# An antibody Fv against a winged helix-turn-helix regulator

The target is a winged helix-turn-helix transcriptional regulator from Acetobacterium.

Target sequence: MSKLNPNEKLIVEYLMKNEKIVNKEASSLTGLSPAQVRRVFVSLQKKQVIEGIGKSRARHYQLTKPEILKYR

Starting heavy (HC) and light (LC) chains, each numbered sequentially: VH: EVKLVESGGGLVQPGGSLKLSCATSGFTLDDHYMYWVRQNSEKRLEWVAFIDAGEGDTFYADIVKGRFTISRDNAKNTLYLQMSRLKSEDTAMYYCTRALRYSSSRRITVYTLADWGQGTLVTVSA VL: DIQMTQTTSSLSASLGDRVTISCRASQDVYKFLNWYQQKPDGTVKLLIFYASKLHSGVPSRFSGSGSGTDYSLTISNLEQEDIATYFCQQDLQFPLTFGGGTKLEIL

The two are predicted to dock like this:
């Protein structure tokens, strides 16, 4: 089972209350640069915690496994 | 009807390169998660590579990272696997697969390898 | 990485039998567990997803169960076309991993 680091937890906590997130929102939330946020999104995707939807400016991310995350 | 047809396999020497193709029809290629999965001579299935929908982020099994590249050409409805620096342990039947996305009412999303091609054989031997 | 184990590598049964194929994960996979059928000609088909959900077009004599680390595929009323190798696979996280397979033969 893969653990979530602090920045991943912030994004997941945001997504528990909001349907989707974009890079700009995650950057504001975490204080990370856009490039650092992209790496956090890739890590969450690799853990299959989030999925990316859309292309380019329409790209956003949402949870795939909220039920598992609630059991903590 | 969804169709996946792999090609480009063959016999190659260690250190060589091959590019596999997967011709797709019956769906929009960049709307779906696509994978390469291989089956070795011991019949073990191994995930090799993944490309996501939309933006096309890619993930690789550790044993192929840096040597293999998954890509797609949406205009041609074709998925590719570029293989370089091939080793004997890369000998396998290579399958192109498409995930089916299932979402439940509780917002659980599952991706399963629902569509499989027939495979293309890659043999790496001296 | 999550290792998937199918301890039974081959299994023989008679037409009409009920068989159960087991799969164990090295850690909890939270029902993100799929079952595939590979026919002798190499054709692979999805049978069960999310531990127990039947994929469209799959006969109802196939069923899946389990939770945590222990999962099972059950085939009731075995038919000739059920001669195949059955694989479990976790899709909780990358890398996606498969069990070693259970080859079913009908006597």

All structures and binding effects described here are predicted by computation, and none is measured.

## CDR-H3 near target Thr64 and Glu51

What happens when HC p.Ile108Arg puts a charge in CDR-H3? Predicted affinity falls sharply. The isoleucine only grazes target Thr64, yet with arginine the antibody cannot be placed reliably. So light a contact does not explain the loss, and the starting design remains the running best.

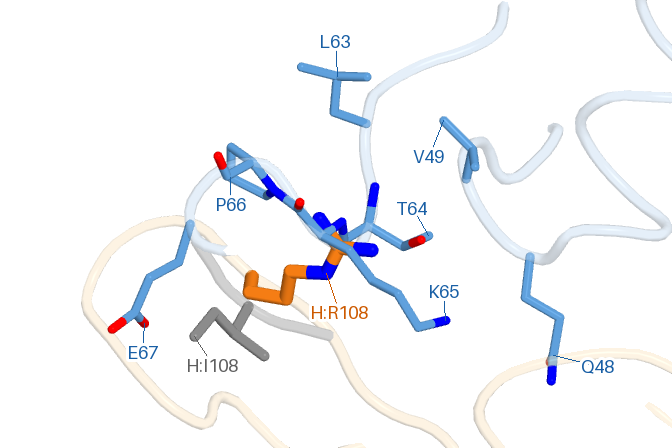
HC p.Ile108Arg, overlaid on the earlier pose near target Thr64 and Glu67, with the old side chain gray, the new one orange and target residues blue. Dashes in these pictures mark polar contacts in a single prediction; the discussion ignores those that don't recur across predictions.

How does HC p.Tyr111Asn fare? It is strongly disfavored by the calculation. The tyrosine hydrogen-bonds to target Glu51, and the variant has no dependable binding mode. Asparagine can donate hydrogen bonds too, but is probably too short here.

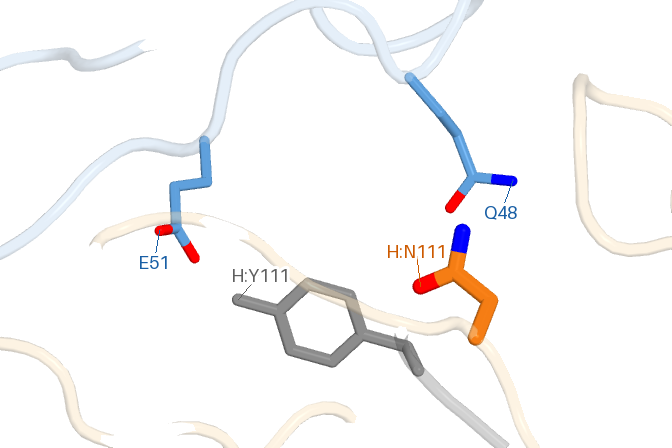
HC p.Tyr111Asn, overlaid on the earlier pose beside target Gln48 and Glu51.

## The LC loops and CDR-H2

What comes of combining LC p.Tyr30Arg, p.Leu92Tyr and p.Phe94His? The trio underperforms badly in silico. Originally, LC Tyr30 rests against target Met1 and Ile68, LC Leu92 against Lys65, and LC Phe94 against Lys46 and Gln48. Disturbing this packing may be why no credible complex emerges, though no single mutation can be blamed.

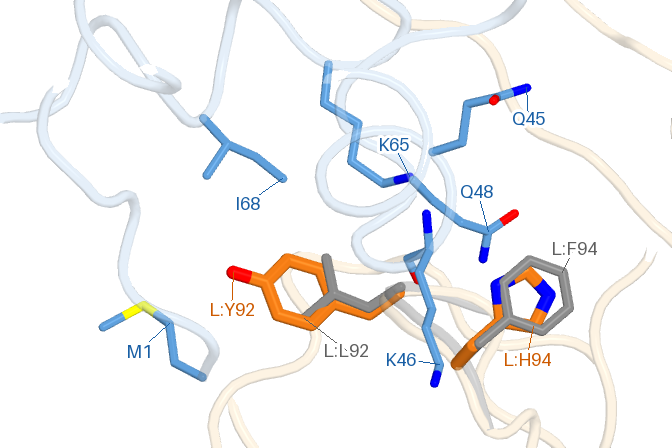
LC p.Leu92Tyr and p.Phe94His, overlaid on the earlier pose near target Lys46, Gln48 and Lys65.

What does HC p.Phe59Met do? It is predicted to be highly deleterious. The ring lies against target Val42, Gln45 and Lys46, whereas methionine leaves the docking uncertain. Its flexible chain may fit this helical surface less firmly.

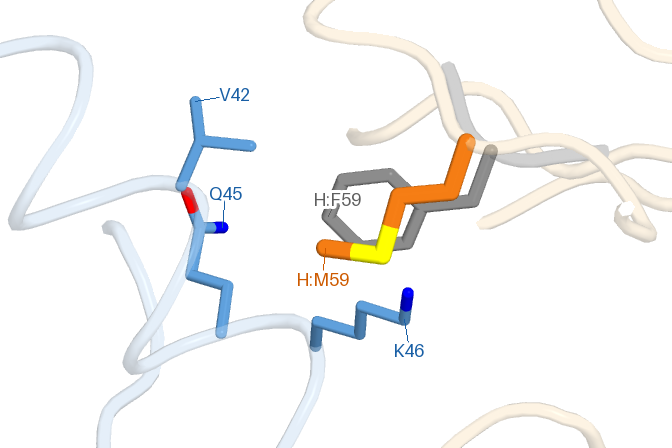
HC p.Phe59Met beside target Val42, Gln45 and Lys46.

Which way does LC p.Gln93Glu move the design? Predicted affinity rises greatly, making this the running best. Glutamate keeps glutamine's hydrogen bond to target Ser2 and its contact with Lys47, and adds a bond to the Ser2 backbone. A carboxylate is plausibly the better acceptor there.

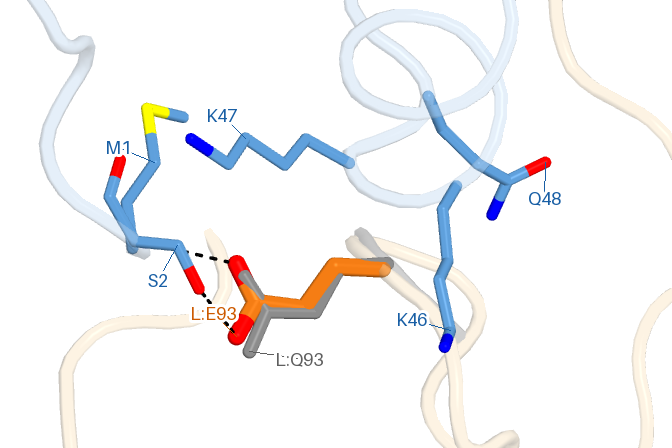
LC p.Gln93Glu beside target Met1, Ser2 and Lys47.

## The loops around target Glu51, Arg59 and Lys65

With LC Glu93 in place, how does HC p.Ile108Arg fare? Predicted affinity is again far lower. Isoleucine now leans on target Lys65, and arginine yields no trustworthy placement. Repulsion from that lysine is possible in this setting, but unproven.

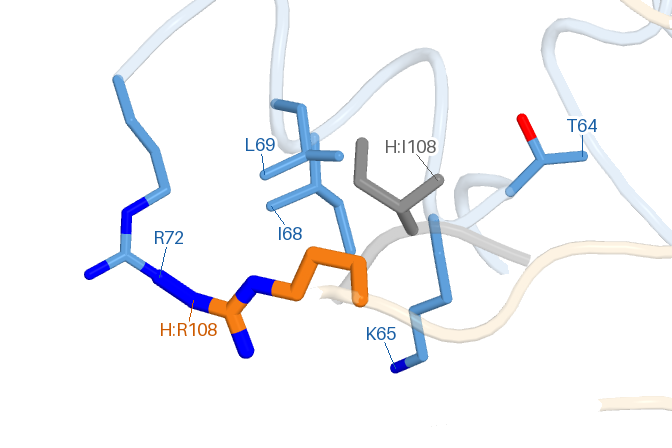
HC p.Ile108Arg near target Thr64, Lys65 and Ile68.

What about HC p.Glu55Gly with LC p.Glu93Asp and p.Phe94Tyr? The calculation strongly disfavors the set, and the complex is unresolved. Glycine removes a side chain that meets target Arg59 and bonds to the Ser56 backbone. Aspartate shortens the reach toward target Ser2, and tyrosine adds a hydroxyl near Lys46 and Gln48. Any of these could contribute.

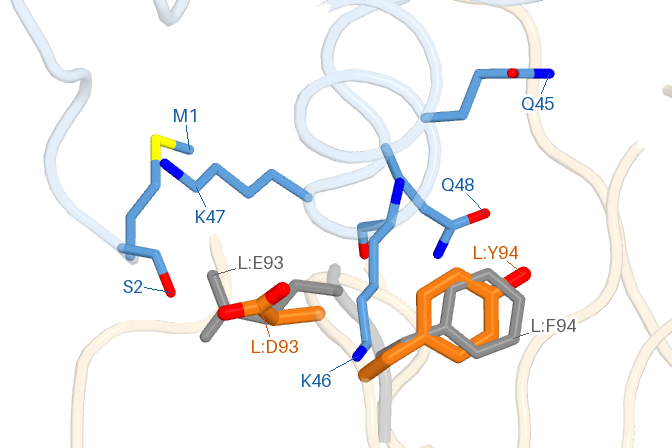
LC p.Glu93Asp and p.Phe94Tyr, overlaid on the earlier pose near target Ser2, Lys46 and Gln48.

What follows from HC p.Tyr111Asp? Predicted affinity falls steeply, with no reliable docking. A hydrogen-bond donor to target Glu51 gives way to a short acid, which would likely repel that glutamate.

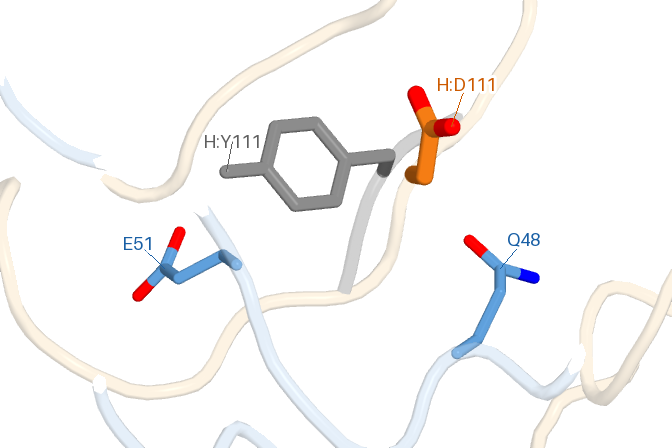
HC p.Tyr111Asp, overlaid on the earlier pose beside target Gln48 and Glu51.

How does HC p.Asp52Asn, an amide for an acid, compare? It underperforms by a wide margin in silico. Aspartate forms a salt bridge with target Arg59 and a hydrogen bond with Gln45, while the variant finds no convincing orientation. Since the shape hardly changes, the charge seems to matter.

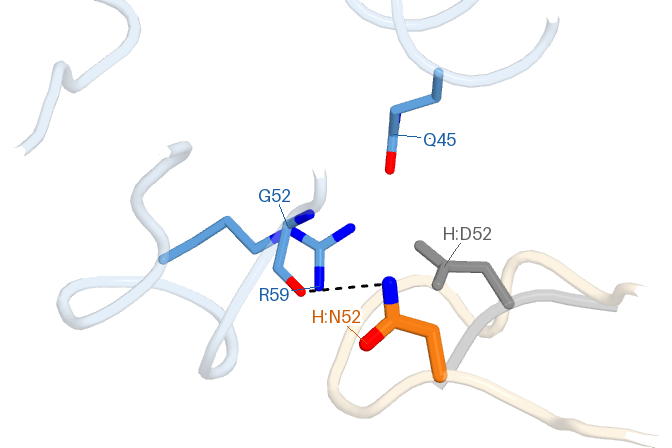
HC p.Asp52Asn beside target Gln45 and Arg59.

What is the effect of HC p.Ser103Arg? It is predicted to be beneficial and joins the running best. Serine has no lasting partner, but the longer arginine forms a salt bridge with target Glu51 and a hydrogen bond with the Leu63 backbone. Elsewhere, the LC Leu92 backbone gains a bond to target Gln48, and LC Tyr30 leaves target Met1.

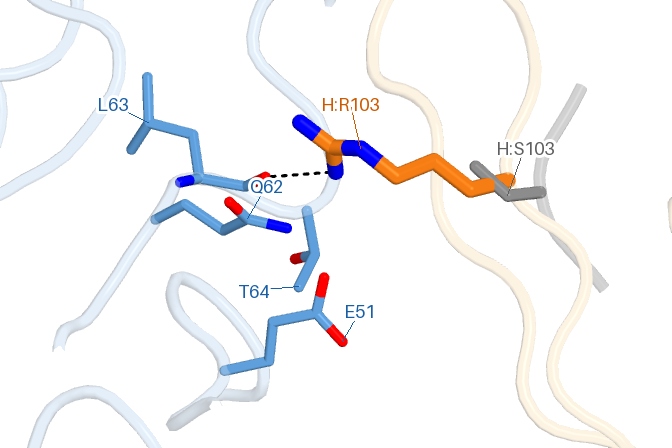
HC p.Ser103Arg beside target Glu51, Gln62 and Leu63.

Where do HC p.Arg103Ser, p.Ile108Arg and p.Tyr111Phe lead together? Predicted affinity is much lower, and the antibody sits differently. HC Ser103 bonds to target Glu19, HC Phe111 lies against target Lys65 and Ile68, and HC Arg108 has no stable partner. Removing the arginine and the hydroxyl that hold target Glu51 may release the loop, though their effects are not separated.

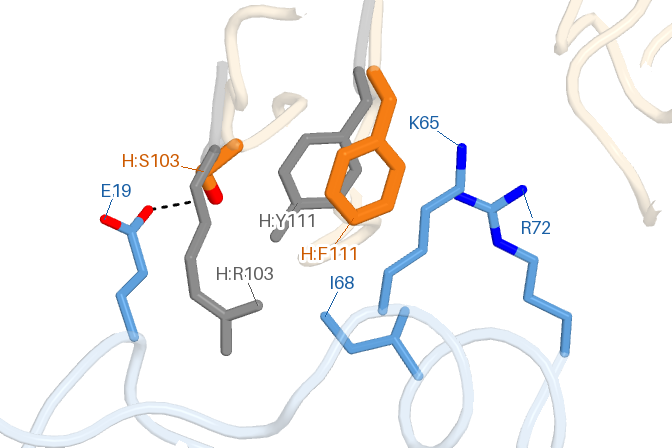
HC p.Tyr111Phe and p.Arg103Ser near target Glu19, Lys65 and Ile68, with the old binder overlaid on the new pose.

And HC p.Tyr33Asn, p.Ile108Arg and p.Val110Tyr? This combination outperforms the running best in silico, and all three are carried forward. HC Arg108 forms a salt bridge with target Glu67, which isoleucine only brushes. HC position 33 gives up a faint touch on target Glu51, and HC position 110 has no persistent contact either way.

HC Asp57 also picks up target Gln45 and Arg59, and LC Tyr30 regains target Met1, while bonds from HC Asp52 to target Gln45 and from LC Leu92 to target Lys65 disappear. Given its earlier results, arginine at HC 108 apparently depends on its surroundings, and no mutation earns sole credit.

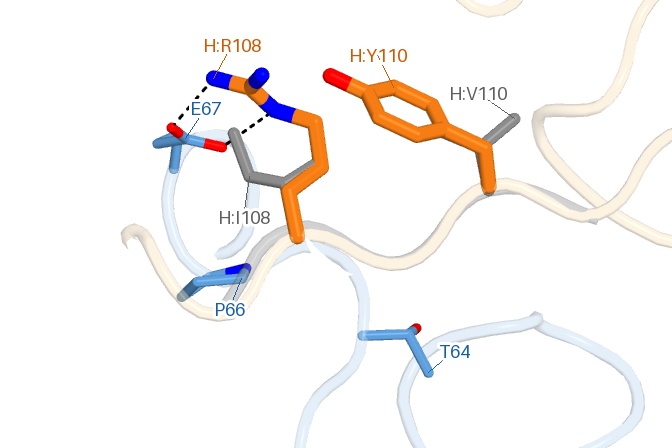
HC p.Ile108Arg and p.Val110Tyr near target Thr64, Pro66 and Glu67.

## The target's helices and neighboring strands

What does adding a hydroxyl through HC p.Phe59Tyr do? It is strongly disfavored by the calculation. Phenylalanine's fit against target Val42, Gln45 and Lys46 gives way to an ill-defined complex, perhaps because the hydroxyl crowds the site or is buried without a partner.

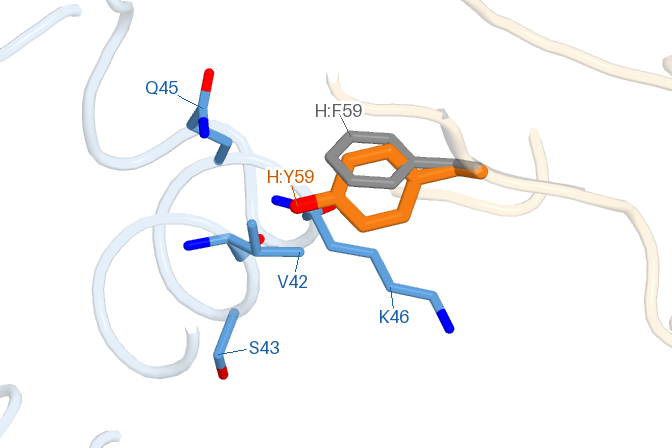
HC p.Phe59Tyr, overlaid on the earlier pose beside target Val42, Gln45 and Lys46.

How does LC p.Tyr30Glu turn out? Predicted affinity falls. Tyrosine covers target Met1, Ile68 and Tyr71, whereas glutamate merely skims Met1 and Ile68, suggesting that this nonpolar patch prefers a ring. LC Glu93 also loses a salt bridge with target Arg72.

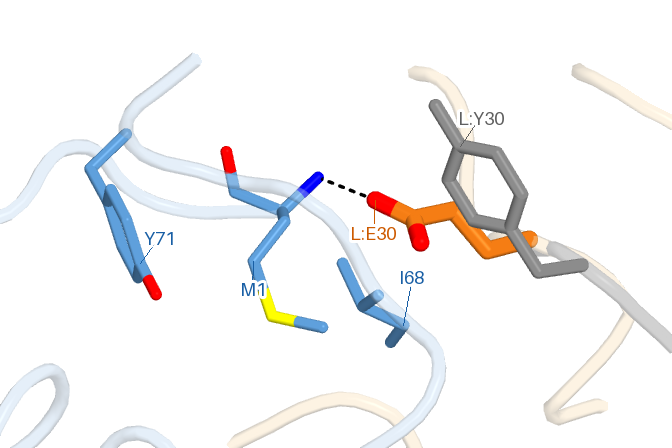
LC p.Tyr30Glu beside target Met1, Ile68 and Tyr71.

What does the reversion HC p.Arg103Ser do alone? It is predicted to be deleterious. Serine keeps none of arginine's contacts with target Glu51, Gln62 and Leu63. HC Arg107 also lets go of target Leu15, and HC Thr109 of target Glu51, so the arginine probably steadies the wider loop.

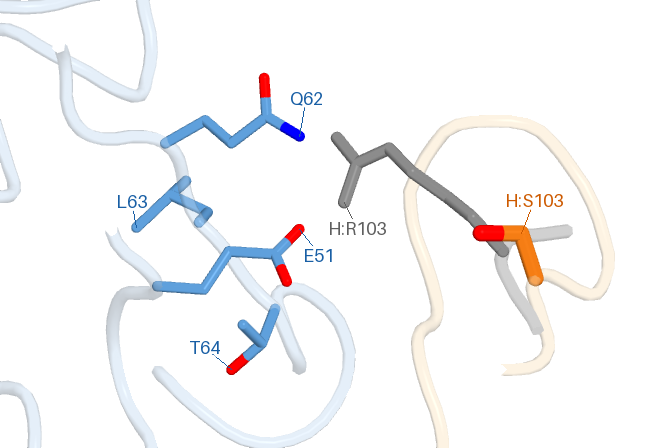
HC p.Arg103Ser beside target Glu51, Gln62 and Leu63.

What results from HC p.Arg108Ser and p.Thr109Ser with LC p.Leu92Lys? This trial underperforms in silico. The salt bridge to target Glu67 becomes a hydrogen bond, and HC Ser109 keeps threonine's bonds to target Glu51 and Thr64 without its packing. LC Lys92 scarcely reaches target Gln48 and Lys65, where leucine nestles against Met1 and Lys65, and CDR-L1 loses hold of target Met1 and Tyr71. The cost may be shared.

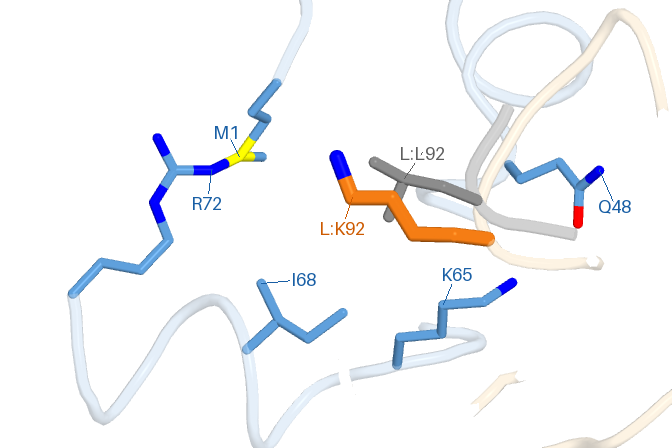
LC p.Leu92Lys near target Met1, Gln48 and Lys65.

How does a longer acid, LC p.Asp91Glu, compare? It is predicted to be neutral and is not kept. The backbone bond to target Gln48 survives, while the side-chain bond to Gln48 and the backbone bond to target Lys65 vanish, suggesting that these add little.

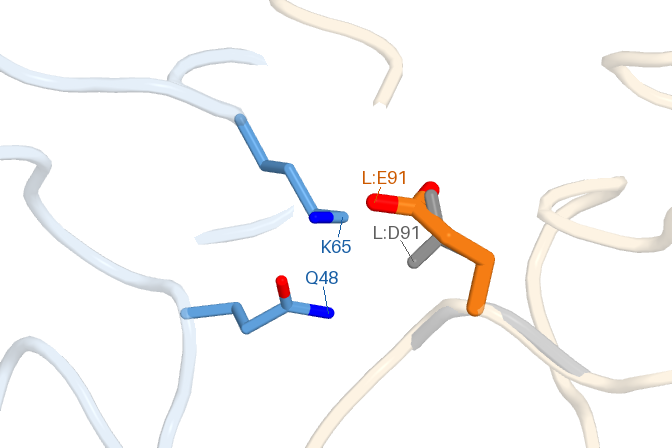
LC p.Asp91Glu beside target Gln48 and Lys65.

What happens with HC p.Phe59Leu? Predicted affinity is higher, and the mutation is kept. Leucine retains the contact with target Lys46 but not those with Val42 and Gln45, so its contacts do not explain the gain. A compact, branched side chain may fit where flexible methionine and larger tyrosine do not.

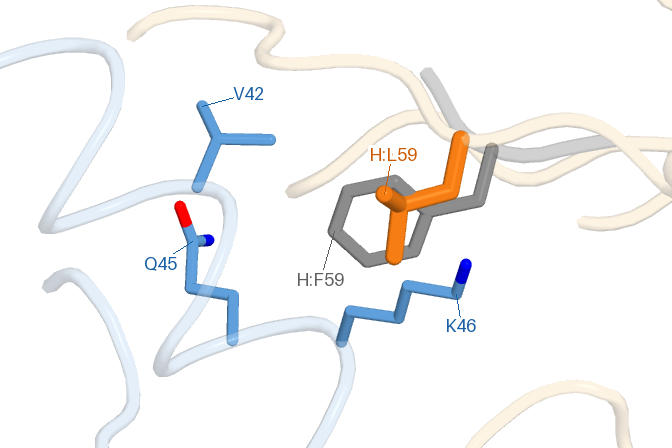
HC p.Phe59Leu beside target Val42, Gln45 and Lys46.

## The whole interface

The overall best carries HC p.Tyr33Asn, p.Phe59Leu, p.Ser103Arg, p.Ile108Arg and p.Val110Tyr, plus LC p.Gln93Glu. Its interface is modelled with confidence, and its predicted affinity is far higher than at the start.

Final sequence: VH: EVKLVESGGGLVQPGGSLKLSCATSGFTLDDHNMYWVRQNSEKRLEWVAFIDAGEGDTLYADIVKGRFTISRDNAKNTLYLQMSRLKSEDTAMYYCTRALRYRSSRRRTYYTLADWGQGTLVTVSA VL: DIQMTQTTSSLSASLGDRVTISCRASQDVYKFLNWYQQKPDGTVKLLIFYASKLHSGVPSRFSGSGSGTDYSLTISNLEQEDIATYFCQQDLEFPLTFGGGTKLEIL

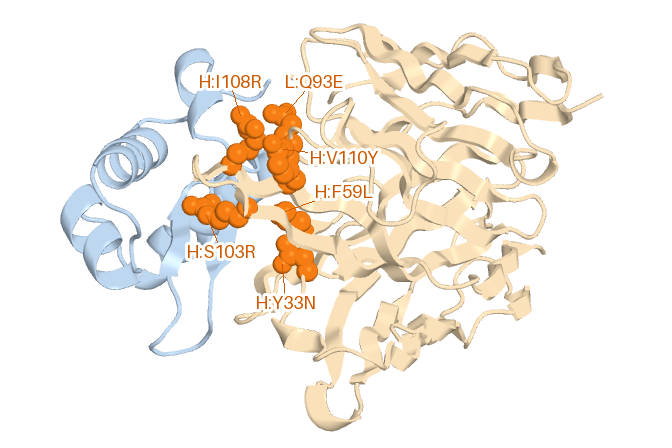
The final complex, with the target pale blue, the binder pale orange and side chains that differ from the start as orange spheres.

The predictions favor matching the target's charges. Target Glu51 is held by HC Arg101, Arg103, Thr109 and Tyr111, and calls for a long cation at HC 103 and a far-reaching donor at HC 111. Acids are favored at HC 52, facing target Arg59, and at LC 93, where glutamate meets target Ser2 and Arg72. HC Arg108 can pair with target Glu67, but appears in a favored design only alongside HC Asn33, Arg103 and Tyr110.

For packing, the predictions favor leucine at HC 59 and tyrosine at LC 30, with less direct support for keeping LC Leu92 and Phe94. They argue against short polar residues at HC 111, a neutral amide at HC 52, methionine or tyrosine at HC 59, and charge against the target's Met1 and Ile68 patch.